# Successive edits to a minibinder against ribose-5-phosphate isomerase A

The target was bacterial ribose-5-phosphate isomerase A.

Target sequence: MPEPDLVAQKRAAARAAVAYVEMGMVVGLGSGSTAEIAFALLAERIAEGLNITGVPSSNRTAKIAASLGIPLLEHPGEATHADLYIDGADEATENLCLIKGGGGALTREKIIASISETVIIIADSSKLKDKLGAFPLAVEVLPYGWRAAADAISELGAAQVVQRSADKNGAPYITDNGNYILDCHFGVIDEPAGLSRELNSIPAVVENGIFEAHCDLLLIGRADGGVDEYIDHLGRVSK

Starting binder sequence: SLEVPGYGEPVDVMDREIKKRLGLTDEDPEEIAETRPRMIKELLRRNAEVRRRGGATEEEAREAFERIIEKVIEEVERERQ

Modelled complex:
């Protein structure tokens, strides 16, 4: 039996998302392998005359986008608006709740999502879940106070809280913002919005990987080459 | 009028209704491929507006879905001419 071709599923979702990009848009550019497939497709359209301006969600994304010839906003950290944001997720539910942060870019990703008119999330079928929590929840913390934050997160119910390592030498991973990541194992997260609020009340916590009110359209690539669409049609206010 | 269930399902329900009113079946893939992206684009435009105002009632959503269905049908019929 051949293994599932998750790259083909990612590509199908990415192709569907890039079709929503229009001339003159300011486009938020996600981070990770699925987002990078979308960049390659977007670069093809740019080579054919599409004119857009990218807002990168990470330093890595900025480098990749520039290498592909995607024009970037001159001062991306000062952006207050994007027309469309395309990104991946580590987990997603049918009601558009996500876990992000496996790549460490969650804070800038959440900032760009918050200023974007439309947020499209793309993923292969393995990312769709009934409930969040199988993937560890990334929490960005200031280096000052990180151990106290880890203790507070454990008291919220995380069975394990792991400081992310940058390399084999055990040095801590450092985000583009100069902060640490704690990978938190909560198991099944029944109330994502509530947990997200409790995490953000911890003084050293900058942001967390729960995106409960940020996705407008979730595109899931199928094994047959098609794409499933999940959309927020009620515009529910969940802050 | 349409029921407004949770996420995901309205896309399929609305797409089927549009195709029904246009006289299309799942066997008409060229035109089937056109209706769904049009409808989704209109839903995304509406969602951005609804989010800015803090939400919508189920009645408001139902009314908007009917208008979106009609708009997509008009666009398809105009292009058939």
């Amino acid at each position: 039996m051949p293994e599932p071709d998750l790259v083909a599923q990612k590509r199908a979702a990415a192709r569907a998302a890039v079709a929503y990009v229009e001339m003159g848009m300011v486009v938020g550019l996600g981070s990770g392998s699925t987002a990078e497939i979308a960049f390659a497709l977007l670069a093809e359209r740019i080579a054919e005359g599409l004119n857009i301006t990218g807002v990168p969600s990470s330093n890595r994304t900025a480098k990749i986008a520039a290498s592909l010839g995607i024009p970037l906003l001159e001062h991306p950290g000062e952006a207050t608006h994007a027309d469309l944001y395309i990104d991946g997720a580590d987990e997603a539910t049918e009601n558009l709740c996500l876990i992000k942060g496996g790549g460490g870019a969650l804070t800038r990703e959440k900032i760009i999502a918050s200023i974007s008119e439309t947020v499209i999330i793309i993923a292969d079928s393995s990312k769709l879940k009934d409930k969040l929590g199988a993937f560890p929840l990334a929490v960005e913390v200031l280096p000052y106070g990180w151990r106290a934050a880890a203790d507070a997160i454990s008291e919220l119910g995380a069975a394990q809280v792991v400081q992310r390592s940058a390399d084999k030498n055990g040095a801590p991973y450092i985000t583009d913002n100069g902060n640490y990541i704690l990978d938190c194992h909560f198991g099944v997260i029944d109330e994502p919005a509530g947990l997200s609020r409790e995490l953000n009340s911890i003084p050293a916590v900058v942001e967390n990987g729960i995106f409960e009110a940020h996705c407008d359209l979730l595109l899931i690539g199928r094994a047959d080459g098609g794409v499933d669409e999940y959309i927020d049609h009620l515009g529910r206010v969940s802050k | 009028s349409l029921e407004v269930p949770g996420y995901g399902e309205p896309v399929d329900v609305m797409d089927r209704e549009i195709k029904k009113r246009l006289g299309l079946t799942d066997e008409d893939p060229e035109e089937i491929a056109e209706t769904r992206p049009r409808m989704i684009k209109e839903l995304l435009r509406r969602n951005a507006e609804v989010r800015r105002r803090g939400g919508a009632t189920e009645e408001e959503a139902r009314e908007a879905f009917e208008r979106i269905i009609e708009k997509v049908i008009e666009e398809v019929e105009r292009e058939r001419q």

All structures and effects described here were computational predictions, and none was confirmed by experiment.

(1) Pro10Val made the modelled interaction much stronger than that of the starting binder. In the binder's first helix, valine lay against target His233, as proline had. Nearby, binder Tyr7 gained contact with target Ile231 and His233, including a backbone-to-backbone hydrogen bond with Ile231, while binder Gly6 lost its hydrogen bond to His233. Removing the rigid proline may have let this segment settle along the target strand. The variant became the template, meaning the best design so far and the basis for the next step.

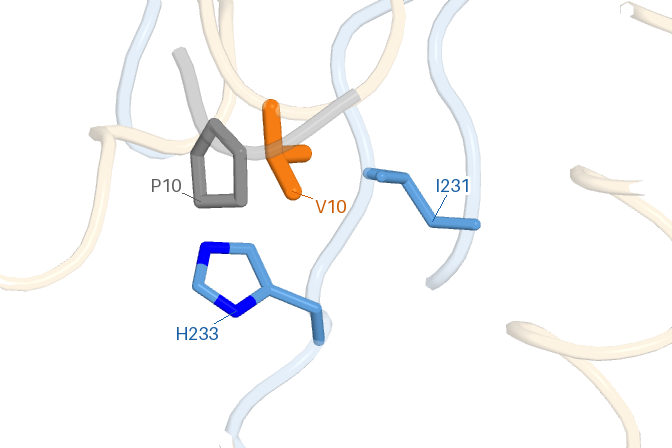
Pro10Val beside target Ile231 and His233, with the old side chain in gray, the new one in orange and target residues in blue. Here and below, any dashes link polar atoms that lie close in one sampled model; a bond that most other predictions lack is treated as absent in the text.

(2) Leu43Tyr was predicted to be harmful and was not kept. In the second helix, leucine had rested on target Ile231. Tyrosine also reached target Asp232 and Leu234 and hydrogen-bonded to the Asp232 backbone. However, binder Tyr7 lost its hold on target Leu96 and Ile231, which suggested that the larger ring made its contacts at the expense of the first helix.

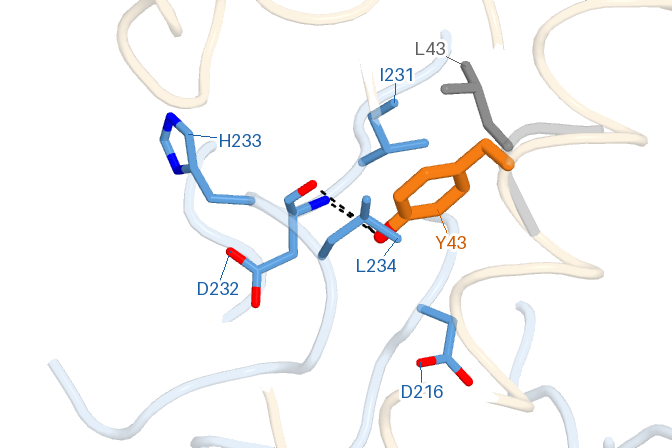
Leu43Tyr with target Asp216 and the stretch from Ile231 to Leu234.

(3) Val10Pro+Gly55Ser was expected to hurt greatly, and the template stayed as it was. The restored proline touched target Ile231 and His233, but binder Tyr7 lost its packing and backbone hydrogen bond with Ile231. In a binder loop, Gly55 had only grazed the target, and serine made no lasting contact. The result fitted a reversal of the first step, although a cost from the serine could not be excluded.

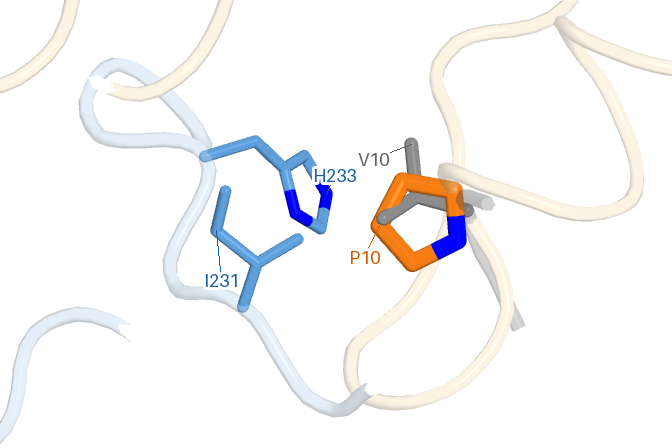
Val10Pro next to target Ile231 and His233.

(4) With Asn47Asp+Ala56Leu, the modelled interaction became much weaker, and both edits were dropped. Asn47, in the second helix, had hydrogen-bonded to the backbone of target Asp232. Aspartate lost that bond and placed a negative charge near target Asp216 and Asp232. Binder loop residue 56 stayed at the fringe of the interface as either alanine or leucine. Charge repulsion was thus the likelier cause, though the edits were not separated.

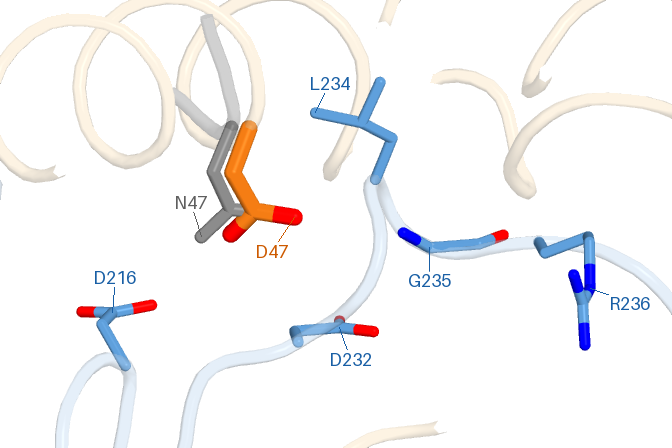
Asn47Asp among target Asp216, Asp232, Leu234, Gly235 and Arg236.

(5) Val10Leu was predicted to be harmless but brought no clear gain, so valine remained. Leucine kept the contact with target His233 and extended to Ile231, while binder Ile40 lost touch with target Leu217. Either aliphatic side chain appeared to suit this position, consistent with the idea that the earlier gain owed something to removing proline.

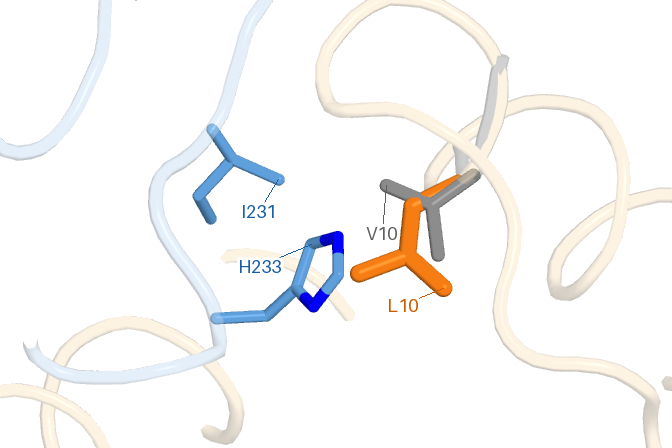
Val10Leu alongside target Ile231 and His233.

(6) Gly55Leu+Phe65Tyr weakened the modelled interaction and was set aside. The loop leucine leaned on target Arg236, whereas glycine had hardly met the target. In the third helix, tyrosine preserved the phenylalanine's contact with target His233 and added a hydrogen bond to it. These gains did not explain the outcome. Glycine allows backbone shapes that leucine disfavors, so loop strain was one untested possibility.

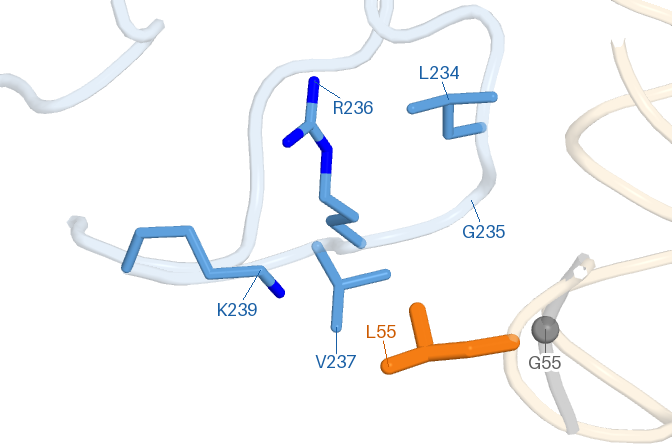
Gly55Leu with target Leu234, Gly235, Arg236, Val237 and Lys239.

(7) Tyr7Asn+Gly8Trp was expected to hurt and was not carried forward. From the first helix, Tyr7 had spread across target Asn95, Leu96, Ile231, Asp232 and His233. Asparagine retained only the packing and backbone hydrogen bond with Ile231. Tryptophan settled against target Tyr230, which glycine had scarcely reached, but this apparently did not make up for the broad surface covered by the original aromatic ring.

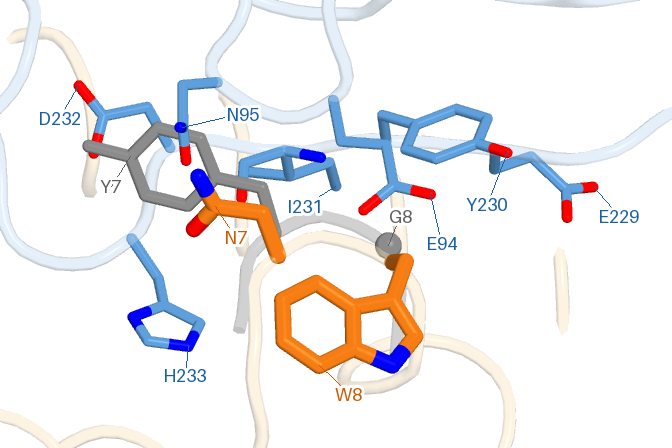
Tyr7Asn+Gly8Trp with target Glu94, Asn95 and the segment from Glu229 to His233.

(8) Val11Glu+Ala61Ser was predicted to be very harmful, leaving the template unchanged. Binder Val11 had lain against target Glu229, whereas glutamate contacted Ile231 instead. Serine lost the faint contact that Ala61, in the third helix, had made with target His233 and Leu234. The binder shifted, and its Tyr7 left target Asn95 and Leu96. Repulsion between the new glutamate and Glu229 was a plausible cause, but neither edit was tested alone.

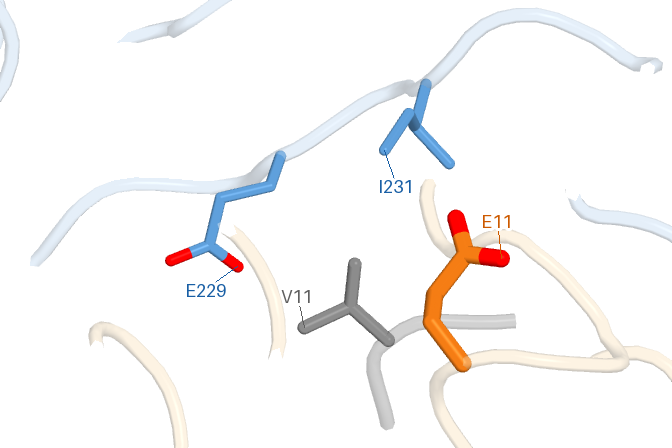
Val11Glu near target Glu229 and Ile231.

(9) Asn47Ile left the modelled interaction about the same and was not adopted. Isoleucine exchanged the hydrogen bond to the target Asp232 backbone for packing against Asp216, Ile231, Asp232 and His233. That bond therefore seemed replaceable, which supported charge as the explanation for the result with aspartate in step 4.

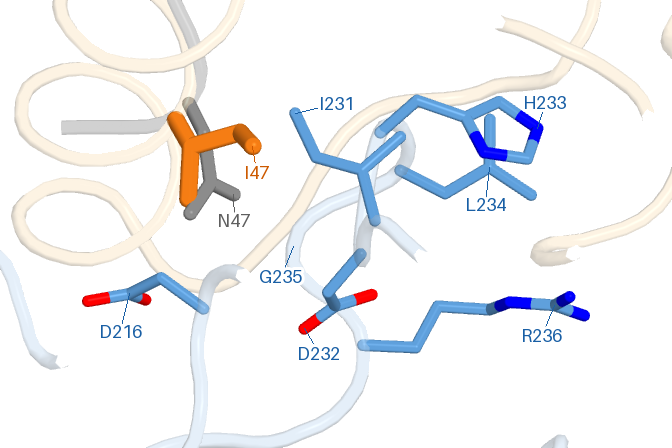
Asn47Ile with target Asp216 and residues Ile231 through Arg236.

(10) After Val10Ser+Arg36Lys, the modelled interaction was weaker, and neither edit was retained. In the second helix, lysine maintained the salt bridge that arginine had formed with target Glu229. Serine, however, only brushed target His233, where valine had sat closely. The binder moved, losing the backbone hydrogen bonds from its Pro5 to His233 and from its Tyr7 to target Ile231. This suggested that position 10 needed some nonpolar bulk, although the lysine may also have contributed.

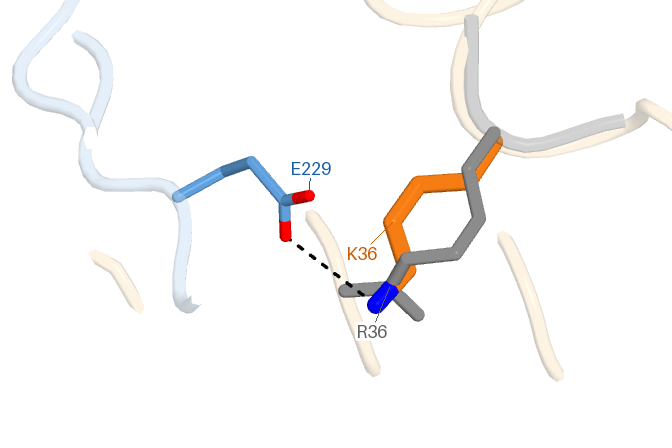
Arg36Lys and target Glu229.

(11) Pro37Lys+Glu77Lys was predicted to be helpful, and both edits entered the template. In the second helix, Pro37 had made only slight contact with target Tyr20, whereas the long lysine side chain lay along Ala19 and Tyr20 of a target helix. Binder residue 77, in the third helix, had no stable target contact before or after. The new packing offered the most direct explanation, but relief from a helical proline or a more positive charge facing an acidic site could also have mattered. Binder Tyr7 lost its backbone hydrogen bond with target Ile231, so that bond was not required for a predicted gain.

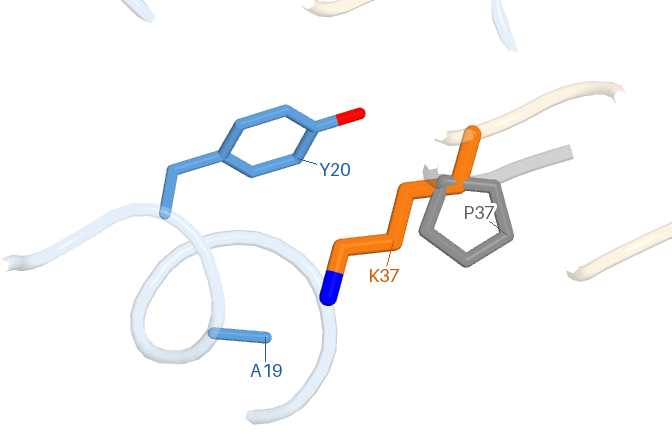
Pro37Lys beside target Ala19 and Tyr20.

(12) Arg51Ala+Arg52Leu was expected to hurt severely, and the template kept both arginines. In the second helix, Arg51 had formed a salt bridge with target Asp216 and a hydrogen bond to the backbone of target Glu117, while Arg52 had paired with the Glu117 side chain. The variant could not be placed on the target reliably, so its contacts were unknown. Loss of positive charge opposite this acidic patch was a reasonable inference, with the share of each arginine unresolved.

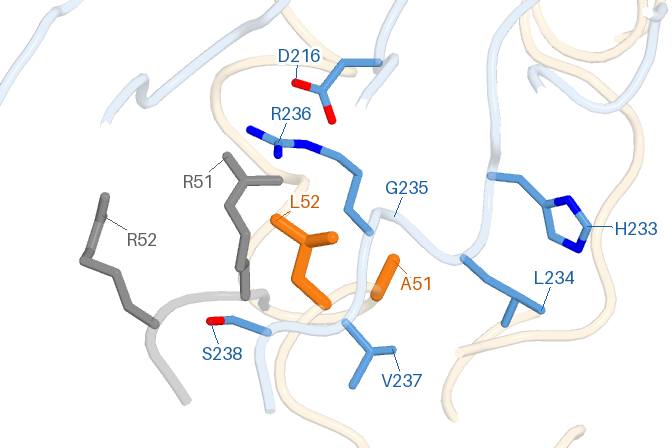
Arg51Ala+Arg52Leu laid onto the template's pose, with target Asp216 and His233 through Ser238.

(13) Ile40Arg made the modelled interaction weaker and was discarded. From the second helix, isoleucine had contacted target Tyr20, Leu217 and Glu229. Arginine hydrogen-bonded to Tyr20 and formed a salt bridge with Glu229, but binder Arg36 lost its own bridge to Glu229, and binder Lys37 came away from Tyr20. The long, charged side chain seemed to compete with its neighbors for partners they already held.

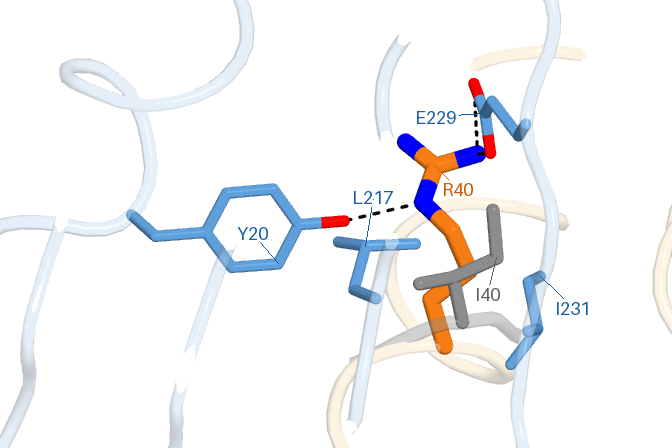
Ile40Arg among target Tyr20, Leu217, Glu229 and Ile231.

(14) Asn47Gln+Ala61Ser was predicted to be roughly neutral, so the template stood. Like asparagine, glutamine hydrogen-bonded to the target Asp232 backbone and touched Gly235. Serine loosened the contact that alanine had made with target Leu234, and binder Arg45 gained a salt bridge with target Glu22. Unless their effects cancelled, both edits were tolerated, which pointed further toward Val11Glu as the main liability in step 8.

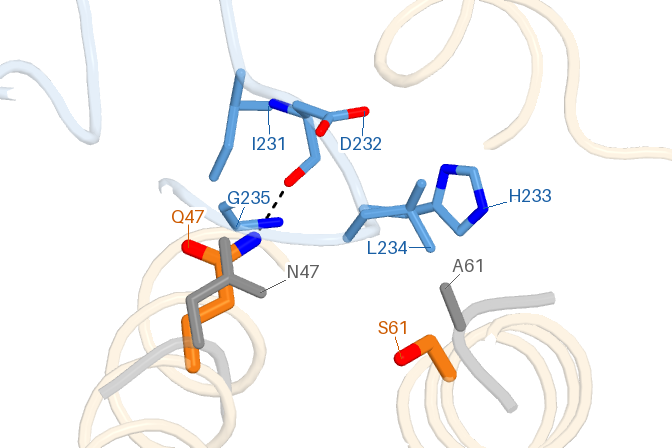
Asn47Gln+Ala61Ser with target residues Ile231 to Gly235.

(15) With Ile40Ala+Ala48His, the modelled interaction grew stronger, and this pair of second-helix edits joined the template. Alanine gave up the isoleucine's packing and only skimmed target Tyr20 and Ile231, while histidine rested against target Glu117, which Ala48 had hardly reached. Binder Tyr7 recovered its backbone hydrogen bond with Ile231 and met target Tyr230 and His233, although binder Arg36 and Arg52 lost their salt bridges. The gain may have come from the histidine contact, from a better seating allowed by the smaller residue 40, or from both.

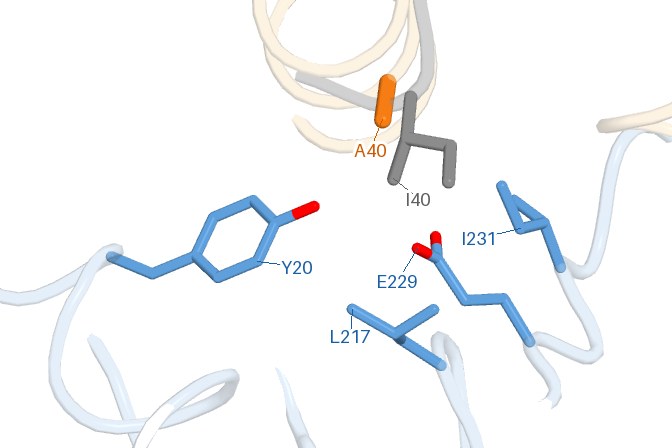
Ile40Ala with target Tyr20, Leu217, Glu229 and Ile231.

(16) Leu44Val was predicted to be strongly harmful and was not kept. From the second helix, leucine had spanned target Tyr20, Thr118, Asp216 and Leu217. The shorter valine held only Thr118 and Asp216. As a lone edit, this established the importance of position 44 in the predictions, probably because leucine could reach the hydrophobic surfaces of Tyr20 and Leu217. Valine's poorer fit to helices may have added to the cost.

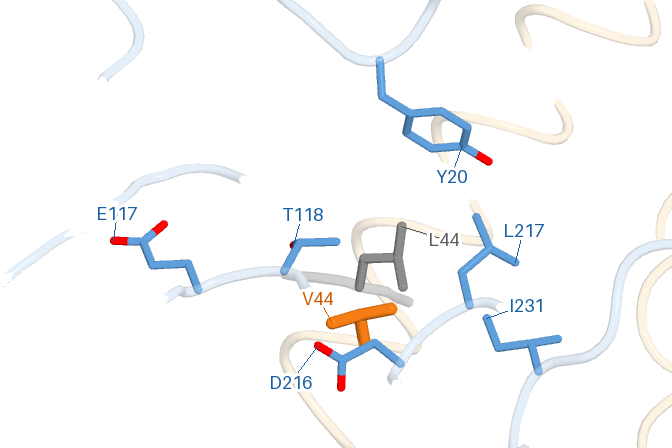
Leu44Val facing target Tyr20, Glu117, Thr118, Asp216, Leu217 and Ile231.

(17) Ala40Leu+Leu44His greatly weakened the modelled interaction, and the template was retained. Leucine at position 40 lay more fully against target Tyr20 and Ile231 than alanine had, but binder Lys37 lost contact with target Ala19 and Tyr20. Histidine hydrogen-bonded to target Thr118 and touched Asp216, yet, like valine, it lacked the contacts of Leu44 with Tyr20 and Leu217. A polar bond seemed a poor substitute for that packing, though crowding at position 40 may have shared the responsibility.

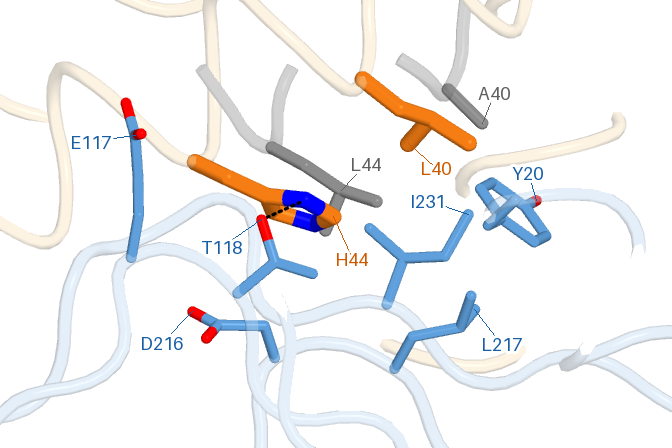
Ala40Leu+Leu44His with target Tyr20, Glu117, Thr118, Asp216, Leu217 and Ile231.

The best design overall was the template from step 15, which carried Pro10Val+Pro37Lys+Ile40Ala+Ala48His+Glu77Lys. Its modelled interaction was much stronger than that of the starting binder, and its interface was predicted with confidence.

Final binder sequence: SLEVPGYGEVVDVMDREIKKRLGLTDEDPEEIAETRKRMAKELLRRNHEVRRRGGATEEEAREAFERIIEKVIEEVKRERQ

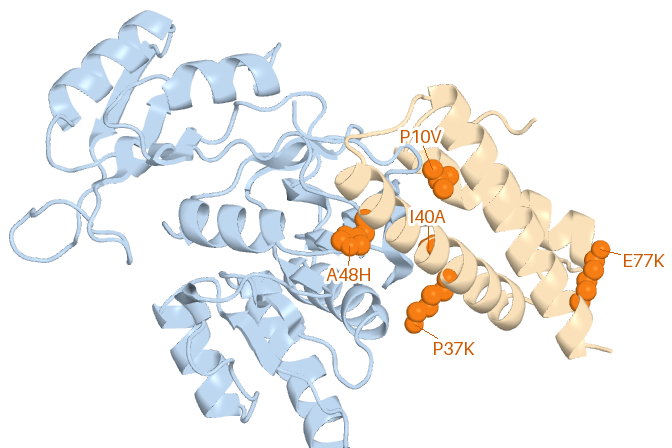
The whole final complex, with the target in pale blue, the binder in pale orange and the side chains that differ from the start as orange spheres.

Taken together, the predictions favored a binder whose first helix followed the target from Glu229 to His233. This called for a broad aromatic residue such as tyrosine at position 7, which also reached target Asn95 and Leu96, together with valine or leucine at 10 and valine at 11. In the second helix, the clearest preference was for leucine at 44, spanning target Tyr20 and Leu217, with leucine at 43 against target Ile231. Paired edits supported lysine at 37 beside target Tyr20, alanine at 40 combined with histidine at 48, and arginine at 51 and 52 near target Asp216 and Glu117, although only Arg51 kept its salt bridge in the final design. Position 47 accepted the uncharged asparagine, glutamine or isoleucine.

The predictions disfavored valine at binder position 44, tyrosine at 43 and arginine at 40, as well as proline at 10. With less certainty, because the edits came in pairs, they also disfavored serine at 10, histidine at 44, replacement of the loop glycine at 55, and acidic residues at 11 or 47, which faced target carboxylates. Added hydrogen bonds brought no predicted benefit where they came at the cost of existing packing.